# Tuning a nanobody against an XRE family antidote protein

A phenylalanine on a helix, just past a pair of acidic residues, is the landmark of this site. The target is the XRE family plasmid maintenance system antidote protein from Paludibacter propionicigenes, and the binder is a 117-residue nanobody.

Target sequence: METFANNIIPFSPTHSGEILRDEIEFINISQRKLATQMGVSYTALNEILNLKRSVSVEFALRVEAVLGLEAEMLMNMQSRYNIQIARTDKTSMQQINRIDSVI

Starting nanobody: QVQLVESGGGLVQAGGSLRLSCAASGIISNFGILAWYRQDPGKQRALVARIFLVGLPDYDDSVKGRFTISRDNAKNTVHLQMNSLKPEDTAVYYCNAVRLAKREDYWGQGTQVTVSS

This is the structural model for those sequences.
């Protein structure tokens, strides 16, 4: 549906990695040092901070353990992001909309 | 709203030791980072040591092996054990506490450490 898609600017949802990147800058810690403190690979941390990978429950719990950022807050933000991205997927929304049309 | 109170500074001869202590007052929870900074005249505060909720402490290279930071989460206190002190360690030392969720950044009033030769 080109007209609908072209007339609506997609929401710019906040990936929880954006919040974590901002906090890393605030405390002036390198990504490599933080990865070491969290016991995760540099690549895993970097991908989350560059919004290429979703924050998992285990990752969020590691952030909470080291930094005190609440894991539930990170997971709620990530879930909202994931849902908003999925809603821009025409294929998924068309399948879901067919369910609603039965009602 | 949170106050930090440092203690343990003073005058000590080179090679000696001091233990700095910092206690947070008021209602506090989940300080993710506790730290000690130093300030030399005319310069910005510089990180000496910091400690996270868990994991390894983060030290400035100049104090590694001589200083040890520790925290007591039950009391919301942080300590800096300063051994093998040098005249170059002379500075005002500040306690710092950070709670990231709200970007709360608290500082003590500082304690003087003076190391004589």

Every structure and binding effect here came from prediction, and none was measured. Numbering runs sequentially along each chain and follows no antibody scheme. All edits were to the nanobody, each variant built on the current lead, initially the starting design.

At the outset, the nanobody's CDR3 lay over the target's Phe26 and Glu23, while CDR2 reached from target Ile27 across to Lys33, Gln37 and the Ala65 to Leu67 stretch.

## CDR2 and the hydrophobic patch beside it

Binding after changing Arg50 to Tyr was predicted to be far worse than that of the current lead. This CDR2 arginine had hydrogen bonded to the backbone of target Ile27 and Asn28 while resting on Ile29. The variant had no reliable docked position, probably because tyrosine lacks arginine's flexible reach and spread of donors.

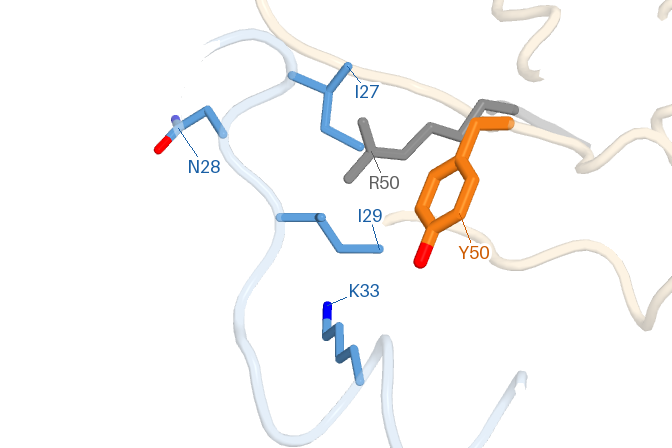
Arg50 to Tyr near target Ile27, Asn28 and Ile29, with the old side chain gray, the new one orange and target residues blue. Dashes in these pictures mark polar contacts in a single prediction; the text goes by what most predictions agree on, which may be fewer bonds.

Incorporating Leu53 to Phe, Val54 to Asn and Ala101 to Leu left predicted affinity about unchanged. Positions 53 and 54 kept their main-chain hydrogen bonds to target Val66 and Ala65, which need no particular side chain. Phe53 shifted its packing from target Ala65 and Val66 to Leu67 and Gly68. In CDR3, Leu101 reached target Leu69 and Met73, and its backbone bonded to Glu23, but the added contacts brought no net benefit and the lead stood.

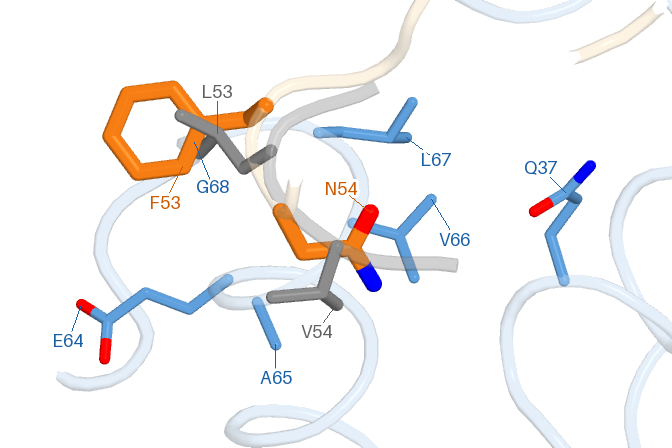
Leu53 to Phe and Val54 to Asn along target Ala65 to Gly68.

Carrying Leu100 to Tyr, the binder was expected to attach far less firmly. This CDR3 leucine had nestled among target Glu23, Phe26, Ile27, Leu67 and Leu69. With tyrosine the complex became uncertain, suggesting that this mostly greasy hollow could not take a long ring with a polar tip.

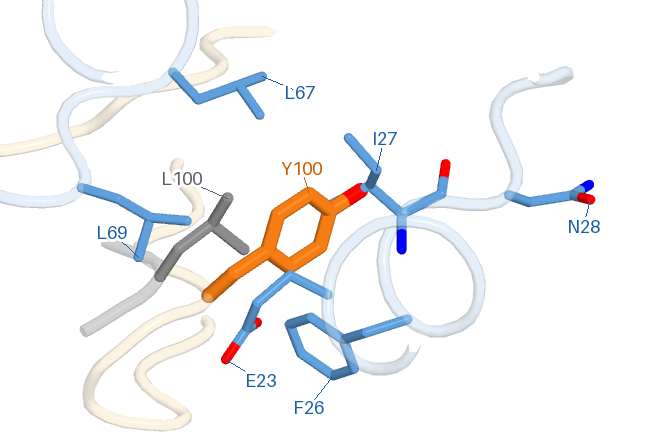
Leu100 to Tyr, overlaid on the earlier design's pose, among target Phe26, Ile27, Leu67 and Leu69.

With Gly32 to Ile in CDR1, computed binding fell far below the lead's. Glycine had only grazed target Val66, Leu67 and Gly68, and the variant could not be placed with confidence. A branched, nonpolar side chain may have crowded the target backbone there without offering it a hydrogen bond.

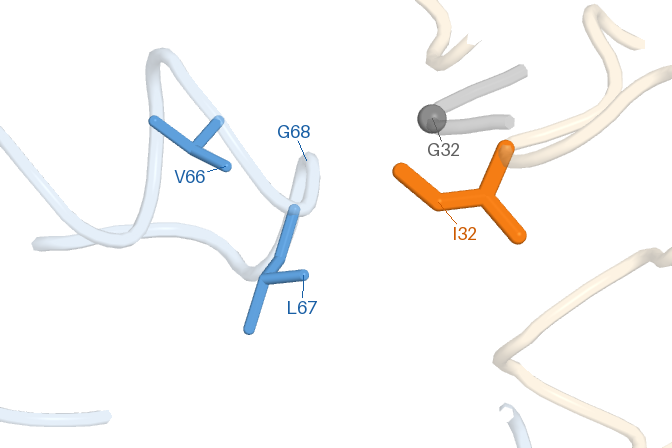
Gly32 to Ile beside target Val66, Leu67 and Gly68.

## The Ala65 to Gly68 edge and the Phe26 helix

Combining Leu53 to Phe, Arg103 to Lys and Asp105 to Met sharply reduced predicted affinity. In CDR3, Arg103 had lain on target Phe26 and formed a salt bridge with Glu23, while Asp105 had hardly met Phe26. No trustworthy complex emerged, so the cause was unclear, though Phe53 had already been tolerated in other company.

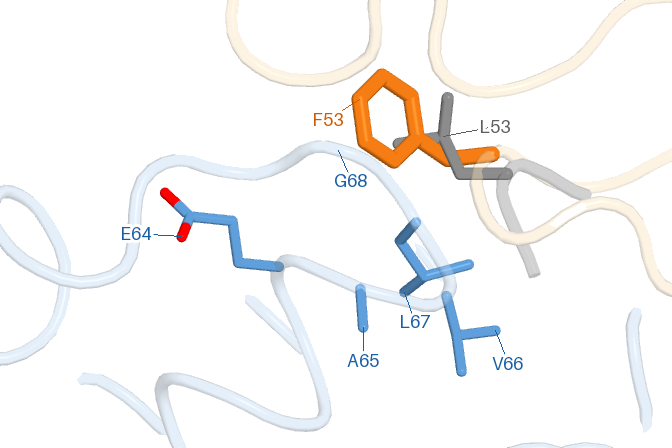
Leu53 to Phe next to target Ala65, Val66 and Leu67.

Carrying Leu53 to Phe, Val54 to Asn and Asp105 to Met, the binder was predicted to hold more firmly, and all three edits entered the current lead. Phe53 covered target Ala65, Leu67 and Gly68, and both main-chain bonds along that edge survived. Met105 settled against target Phe26, and the backbone bond to target Gln37 passed from binder Leu56 to Pro57. The same CDR2 pair had only tied alongside Leu101, so methionine plausibly helped, being a better neighbour for an aromatic ring than aspartate.

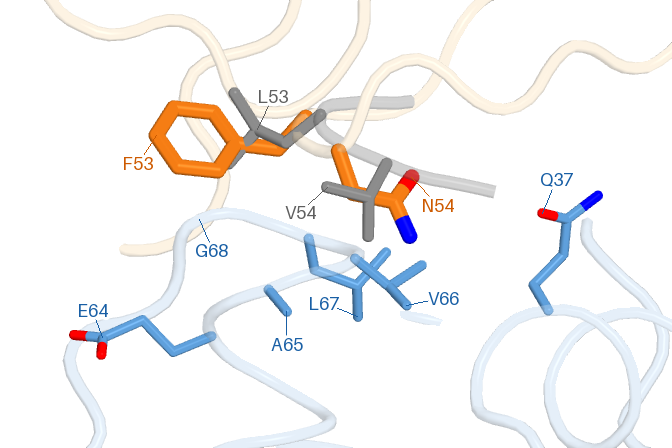
Leu53 to Phe and Val54 to Asn against target Ala65, Val66, Leu67 and Gly68.

## The Lys33 face and the acidic pair

Binding after Pro57 to Ser, Asp58 to Gln and Val98 to Ile was modelled as far worse than the lead's, with no dependable arrangement of the chains. Pro57 had bonded through its backbone to target Gln37, Asp58 had paired with Lys33, and Val98 had touched Phe26. Glutamine gave up the salt bridge and serine may have loosened CDR2, but the three effects could not be separated.

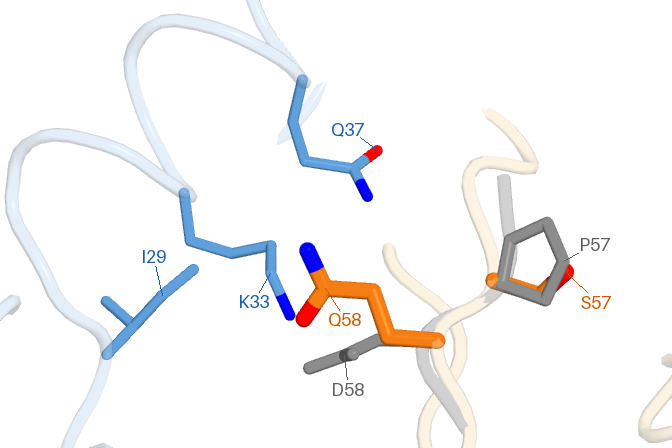
Asp58 to Gln and Pro57 to Ser, overlaid on the earlier design's pose, near target Lys33 and Gln37.

Introducing Arg50 to Tyr, Leu56 to Val and Arg103 to Leu cut expected affinity heavily. The nanobody moved to the target's N-terminal segment, where Val56 met Ser12 and the other two new residues made only glancing contact. Leu56 had rested on target Gln37, and Arg103 had bridged to Asp22 and Glu23. Losing both arginines probably unanchored the binder, and Tyr50 had already been damaging alone.

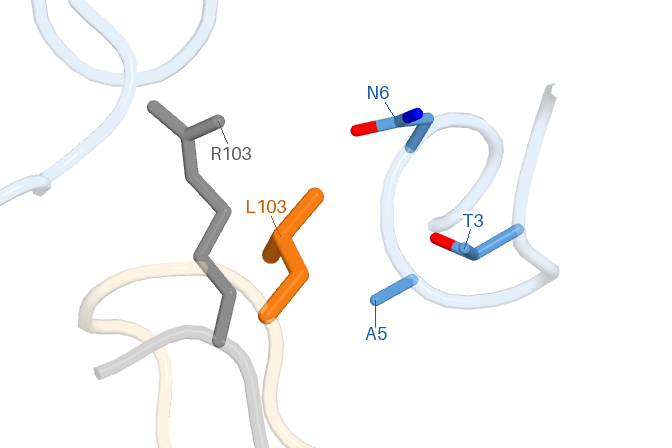
Arg103 to Leu, with the old binder laid onto the new pose, near target Thr3, Ala5 and Asn6.

With Glu104 to Gly, the binder was predicted to attach less firmly. Both residues merely brushed target Phe26, so the contacts did not explain the loss. Glycine may have made CDR3 too flexible.

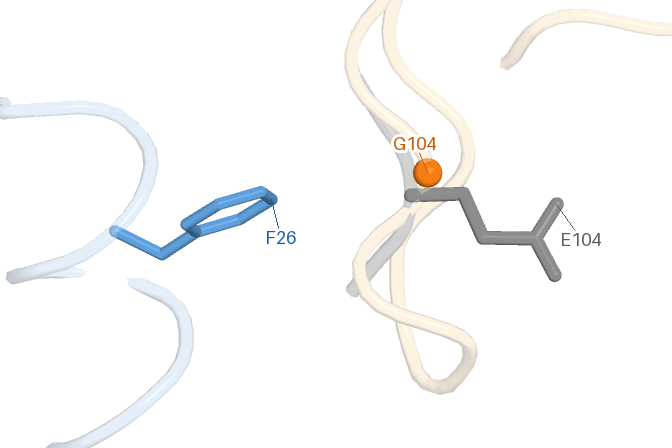
Glu104 to Gly beside target Phe26.

Binding after Gly32 to Asp, Phe52 to Lys and Arg103 to Tyr was computed to be much worse, and the docking was unreliable. Phe52 had sat among target Ile29, Gln37, Val66 and Leu67, a largely nonpolar setting that would be costly for lysine. Tyr103 also gave up the salt bridges to the acidic pair, and Asp32 brought a charge near the target backbone. Any of these could have contributed.

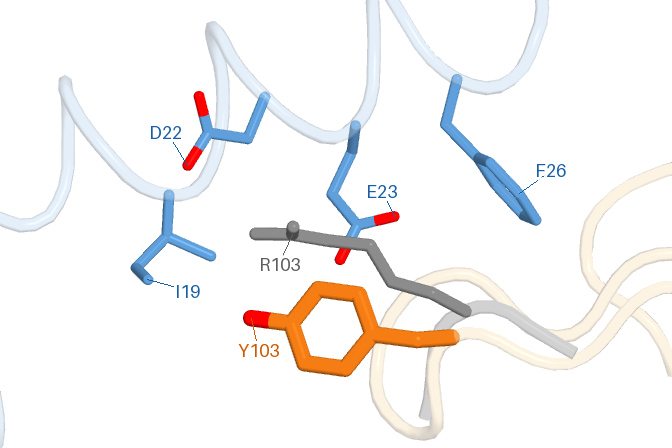
Arg103 to Tyr, overlaid on the earlier design's pose, near target Asp22, Glu23 and Phe26.

Incorporating Asn54 to Ser, Pro57 to Thr and Arg103 to Lys greatly lowered predicted affinity and left the binding mode unresolved. Asn54 and Pro57 had hydrogen bonded to target Ala65 and Gln37 through their backbones, and lysine retained the charge at 103, so the old contacts offered no obvious culprit. A change in the shape of CDR2 was one possibility.

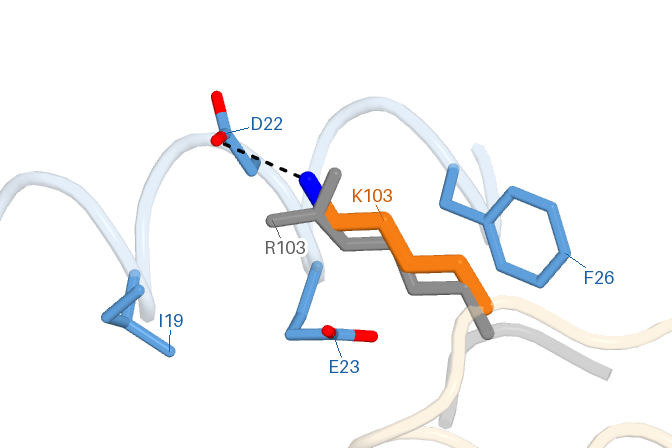
Arg103 to Lys near target Asp22, Glu23 and Phe26.

Carrying Phe52 to Ile, Asp58 to Asn and Ala101 to Asn, the binder was expected to hold far more weakly, and no convincing complex formed. Isoleucine may have underfilled the ring's place between target Ile29 and Val66, while Asn58 lacked the charge to pair with Lys33. Ala101 had only skimmed target Glu23 and Leu69. No single edit could be blamed.

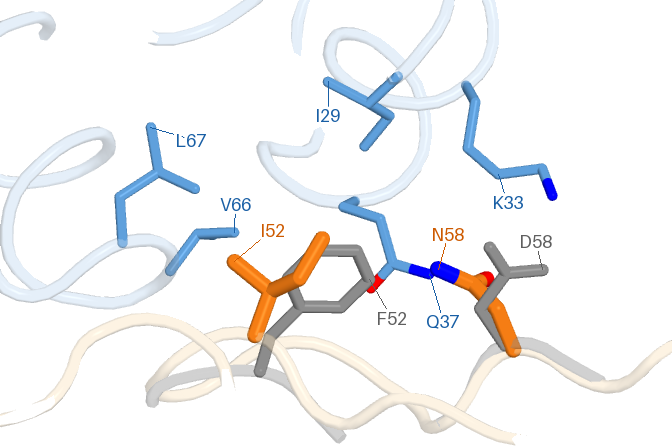
Phe52 to Ile and Asp58 to Asn, overlaid on the earlier design's pose, near target Ile29, Lys33 and Val66.

After Leu100 to Gly, Ala101 to Thr and Arg103 to Ser, predicted binding was far poorer than the lead's, with the nanobody's placement uncertain. These edits removed both the leucine from the hydrophobic hollow and the charge facing target Asp22 and Glu23, which likely left CDR3 little to grip with.

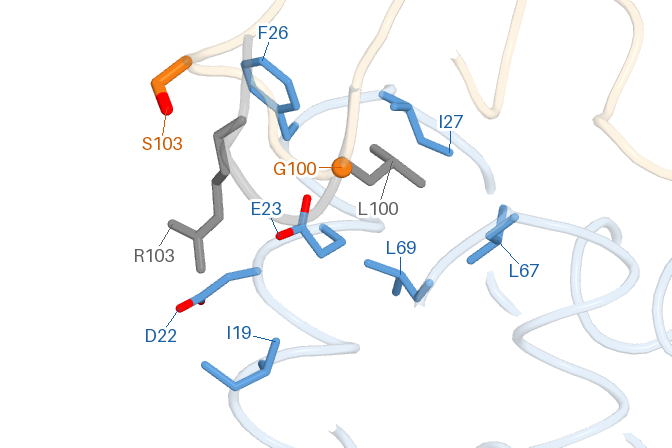
Leu100 to Gly and Arg103 to Ser, overlaid on the earlier design's pose, near target Glu23, Phe26 and Leu67.

## The Leu67 to Met73 corner

Incorporating Gly32 to Asn boosted predicted affinity, and this variant became the current lead. Where glycine had made only faint contact, asparagine hydrogen bonded to the backbone of target Leu67 and Gly68. So there was room for a side chain, and isoleucine's problem had probably been its branching or lack of polarity. The gain came despite framework Lys64 now sitting close to the like-charged target Lys33.

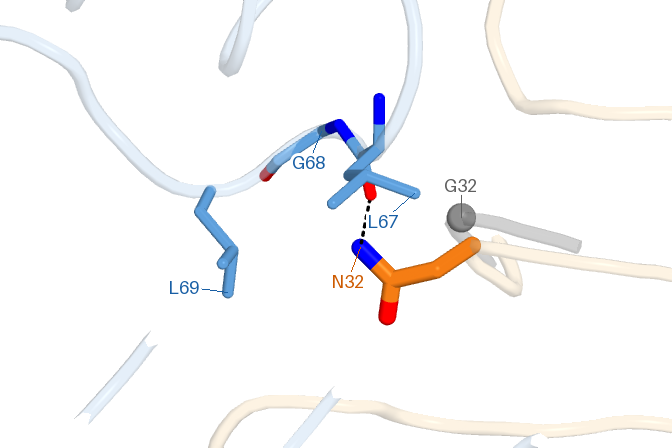
Gly32 to Asn beside target Leu67, Gly68 and Leu69.

Carrying Asn32 to Asp, Phe53 to Val and Pro57 to Leu, the binder was modelled as attaching far less firmly. Asp32 lost the bonds to target Leu67 and Gly68, consistent with a carboxylate's inability to donate to backbone carbonyls. Val53 kept its main-chain bond but no longer covered target Gly68, and binder Arg50 came off target Ile29. Leu57 preserved the bond to target Gln37. The damage was not isolated to one edit.

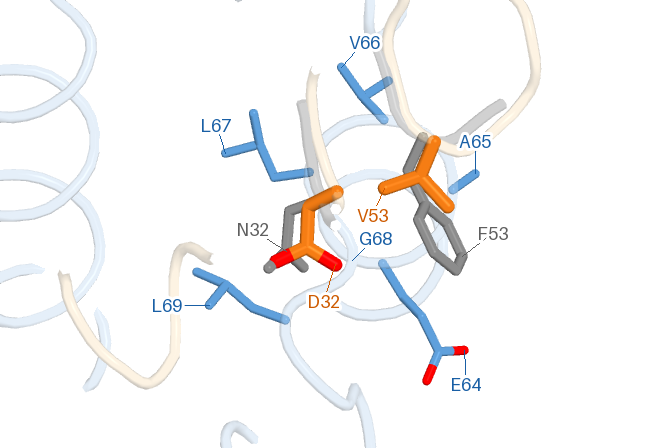
Phe53 to Val and Asn32 to Asp along target Val66, Leu67 and Gly68.

Binding after Gly55 to Asp, Arg99 to Met and Ala101 to Leu was predicted to beat the lead's, so all three were carried forward. Leu101 again lay against target Leu69 and Met73, with a backbone bond to Glu23. Position 55 still had no steady contact, position 99 still just skimmed target Phe26, and Asn32 lost its bond to target Gly68. Added hydrophobic burial was the visible gain, but Leu101 had also been in the earlier tie, so its partners or the new background may have mattered.

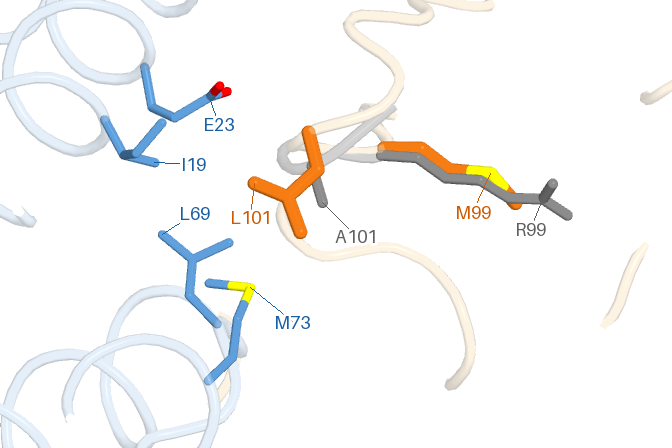
Ala101 to Leu and Arg99 to Met, with target Glu23, Leu69 and Met73.

## Around Phe26 and Ala65

Incorporating Arg103 to Lys did not appreciably alter predicted affinity, and the lead kept arginine. Lysine lost the salt bridge to target Asp22 but retained the one to Glu23 and still leaned on Phe26. A long cationic side chain apparently sufficed here, which argued against blaming lysine alone for the earlier combinations containing it.

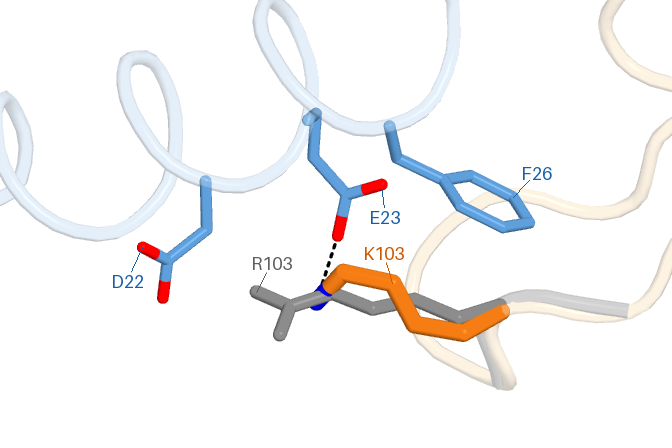
Arg103 to Lys against target Asp22, Glu23 and Phe26.

Carrying Asn54 to Asp, Leu56 to Tyr and Val98 to Leu, the binder was expected to attach far more weakly, and its position could not be pinned down. Asn54 had rested on target Ala65 and Val66, Leu56 had grazed Gln37, and Val98 had met Phe26. A second acid beside binder Asp55, or extra bulk at 56 or 98, might have disturbed the loops.

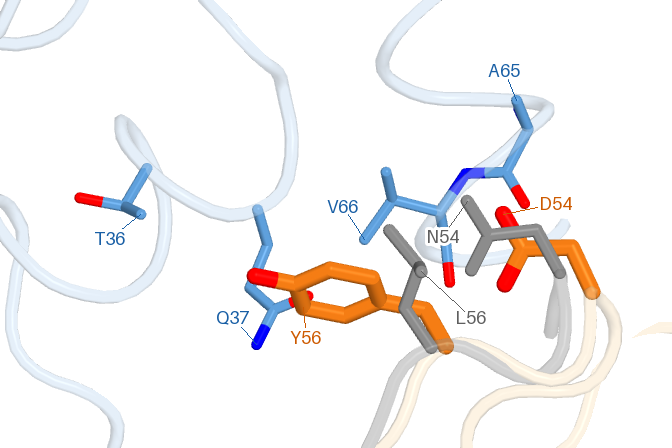
Asn54 to Asp and Leu56 to Tyr, overlaid on the earlier design's pose, near target Gln37, Ala65 and Val66.

Binding after Asn54 to Tyr, Arg103 to His and Met105 to Leu was predicted to be worse than the lead's. Tyr54 held the main-chain bond to target Ala65 but lost touch with Val66, while Leu105 stayed on target Phe26. His103 replaced the salt bridges with a hydrogen bond to target Glu23. That weaker pairing was a plausible cause, though it was not tested alone.

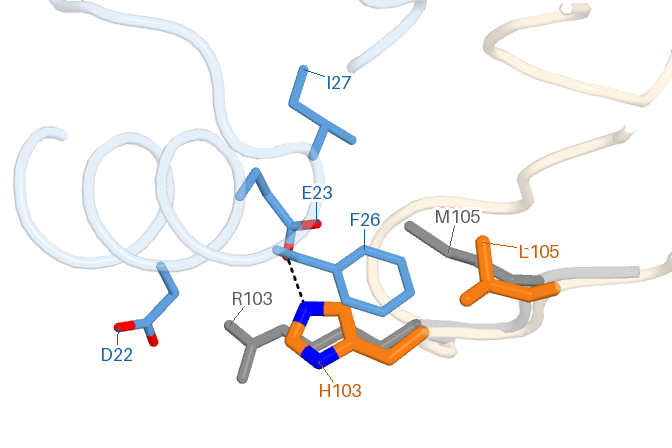
Arg103 to His and Met105 to Leu near target Asp22, Glu23 and Phe26.

## The whole interface

The best design carried Asn32, Phe53, Asn54, Asp55, Met99, Leu101 and Met105. Its interface was confidently modelled, and its predicted binding was far better than that of the start.

Final nanobody: QVQLVESGGGLVQAGGSLRLSCAASGIISNFNILAWYRQDPGKQRALVARIFFNDLPDYDDSVKGRFTISRDNAKNTVHLQMNSLKPEDTAVYYCNAVMLLKREMYWGQGTQVTVSS

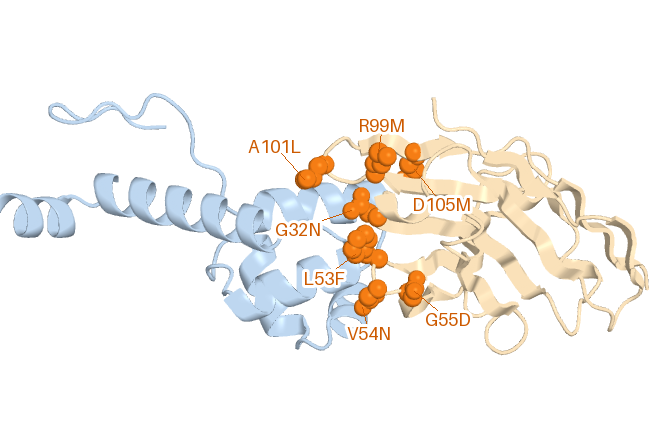
The final complex, with the target pale blue, the binder pale orange and side chains that differ from the start as orange spheres.

The predictions favored a hydrophobic center: binder Phe52 against target Ile29, Val66 and Leu67, Leu100 against Leu67 and Leu69, Leu101 toward Met73, and Val98 and Met105 on Phe26. Around it they favored hydrogen bonds to the target backbone, from Arg50 to Ile27, from a small neutral donor at 32 to Leu67, and from the main chain of 53 and 54 to Val66 and Ala65. At the rim, the preferred charges were Arg or Lys at 103 facing target Glu23, and Asp58 facing Lys33.

The clearest things to avoid, each predicted to hurt alone, were tyrosine at 50 or 100, isoleucine at 32 and glycine at 104. Replacing Phe52, Pro57 or Asp58, putting an acid at 32, or removing the charge at 103 also went with poorer predicted binding, but only in combinations, so those warnings are less certain.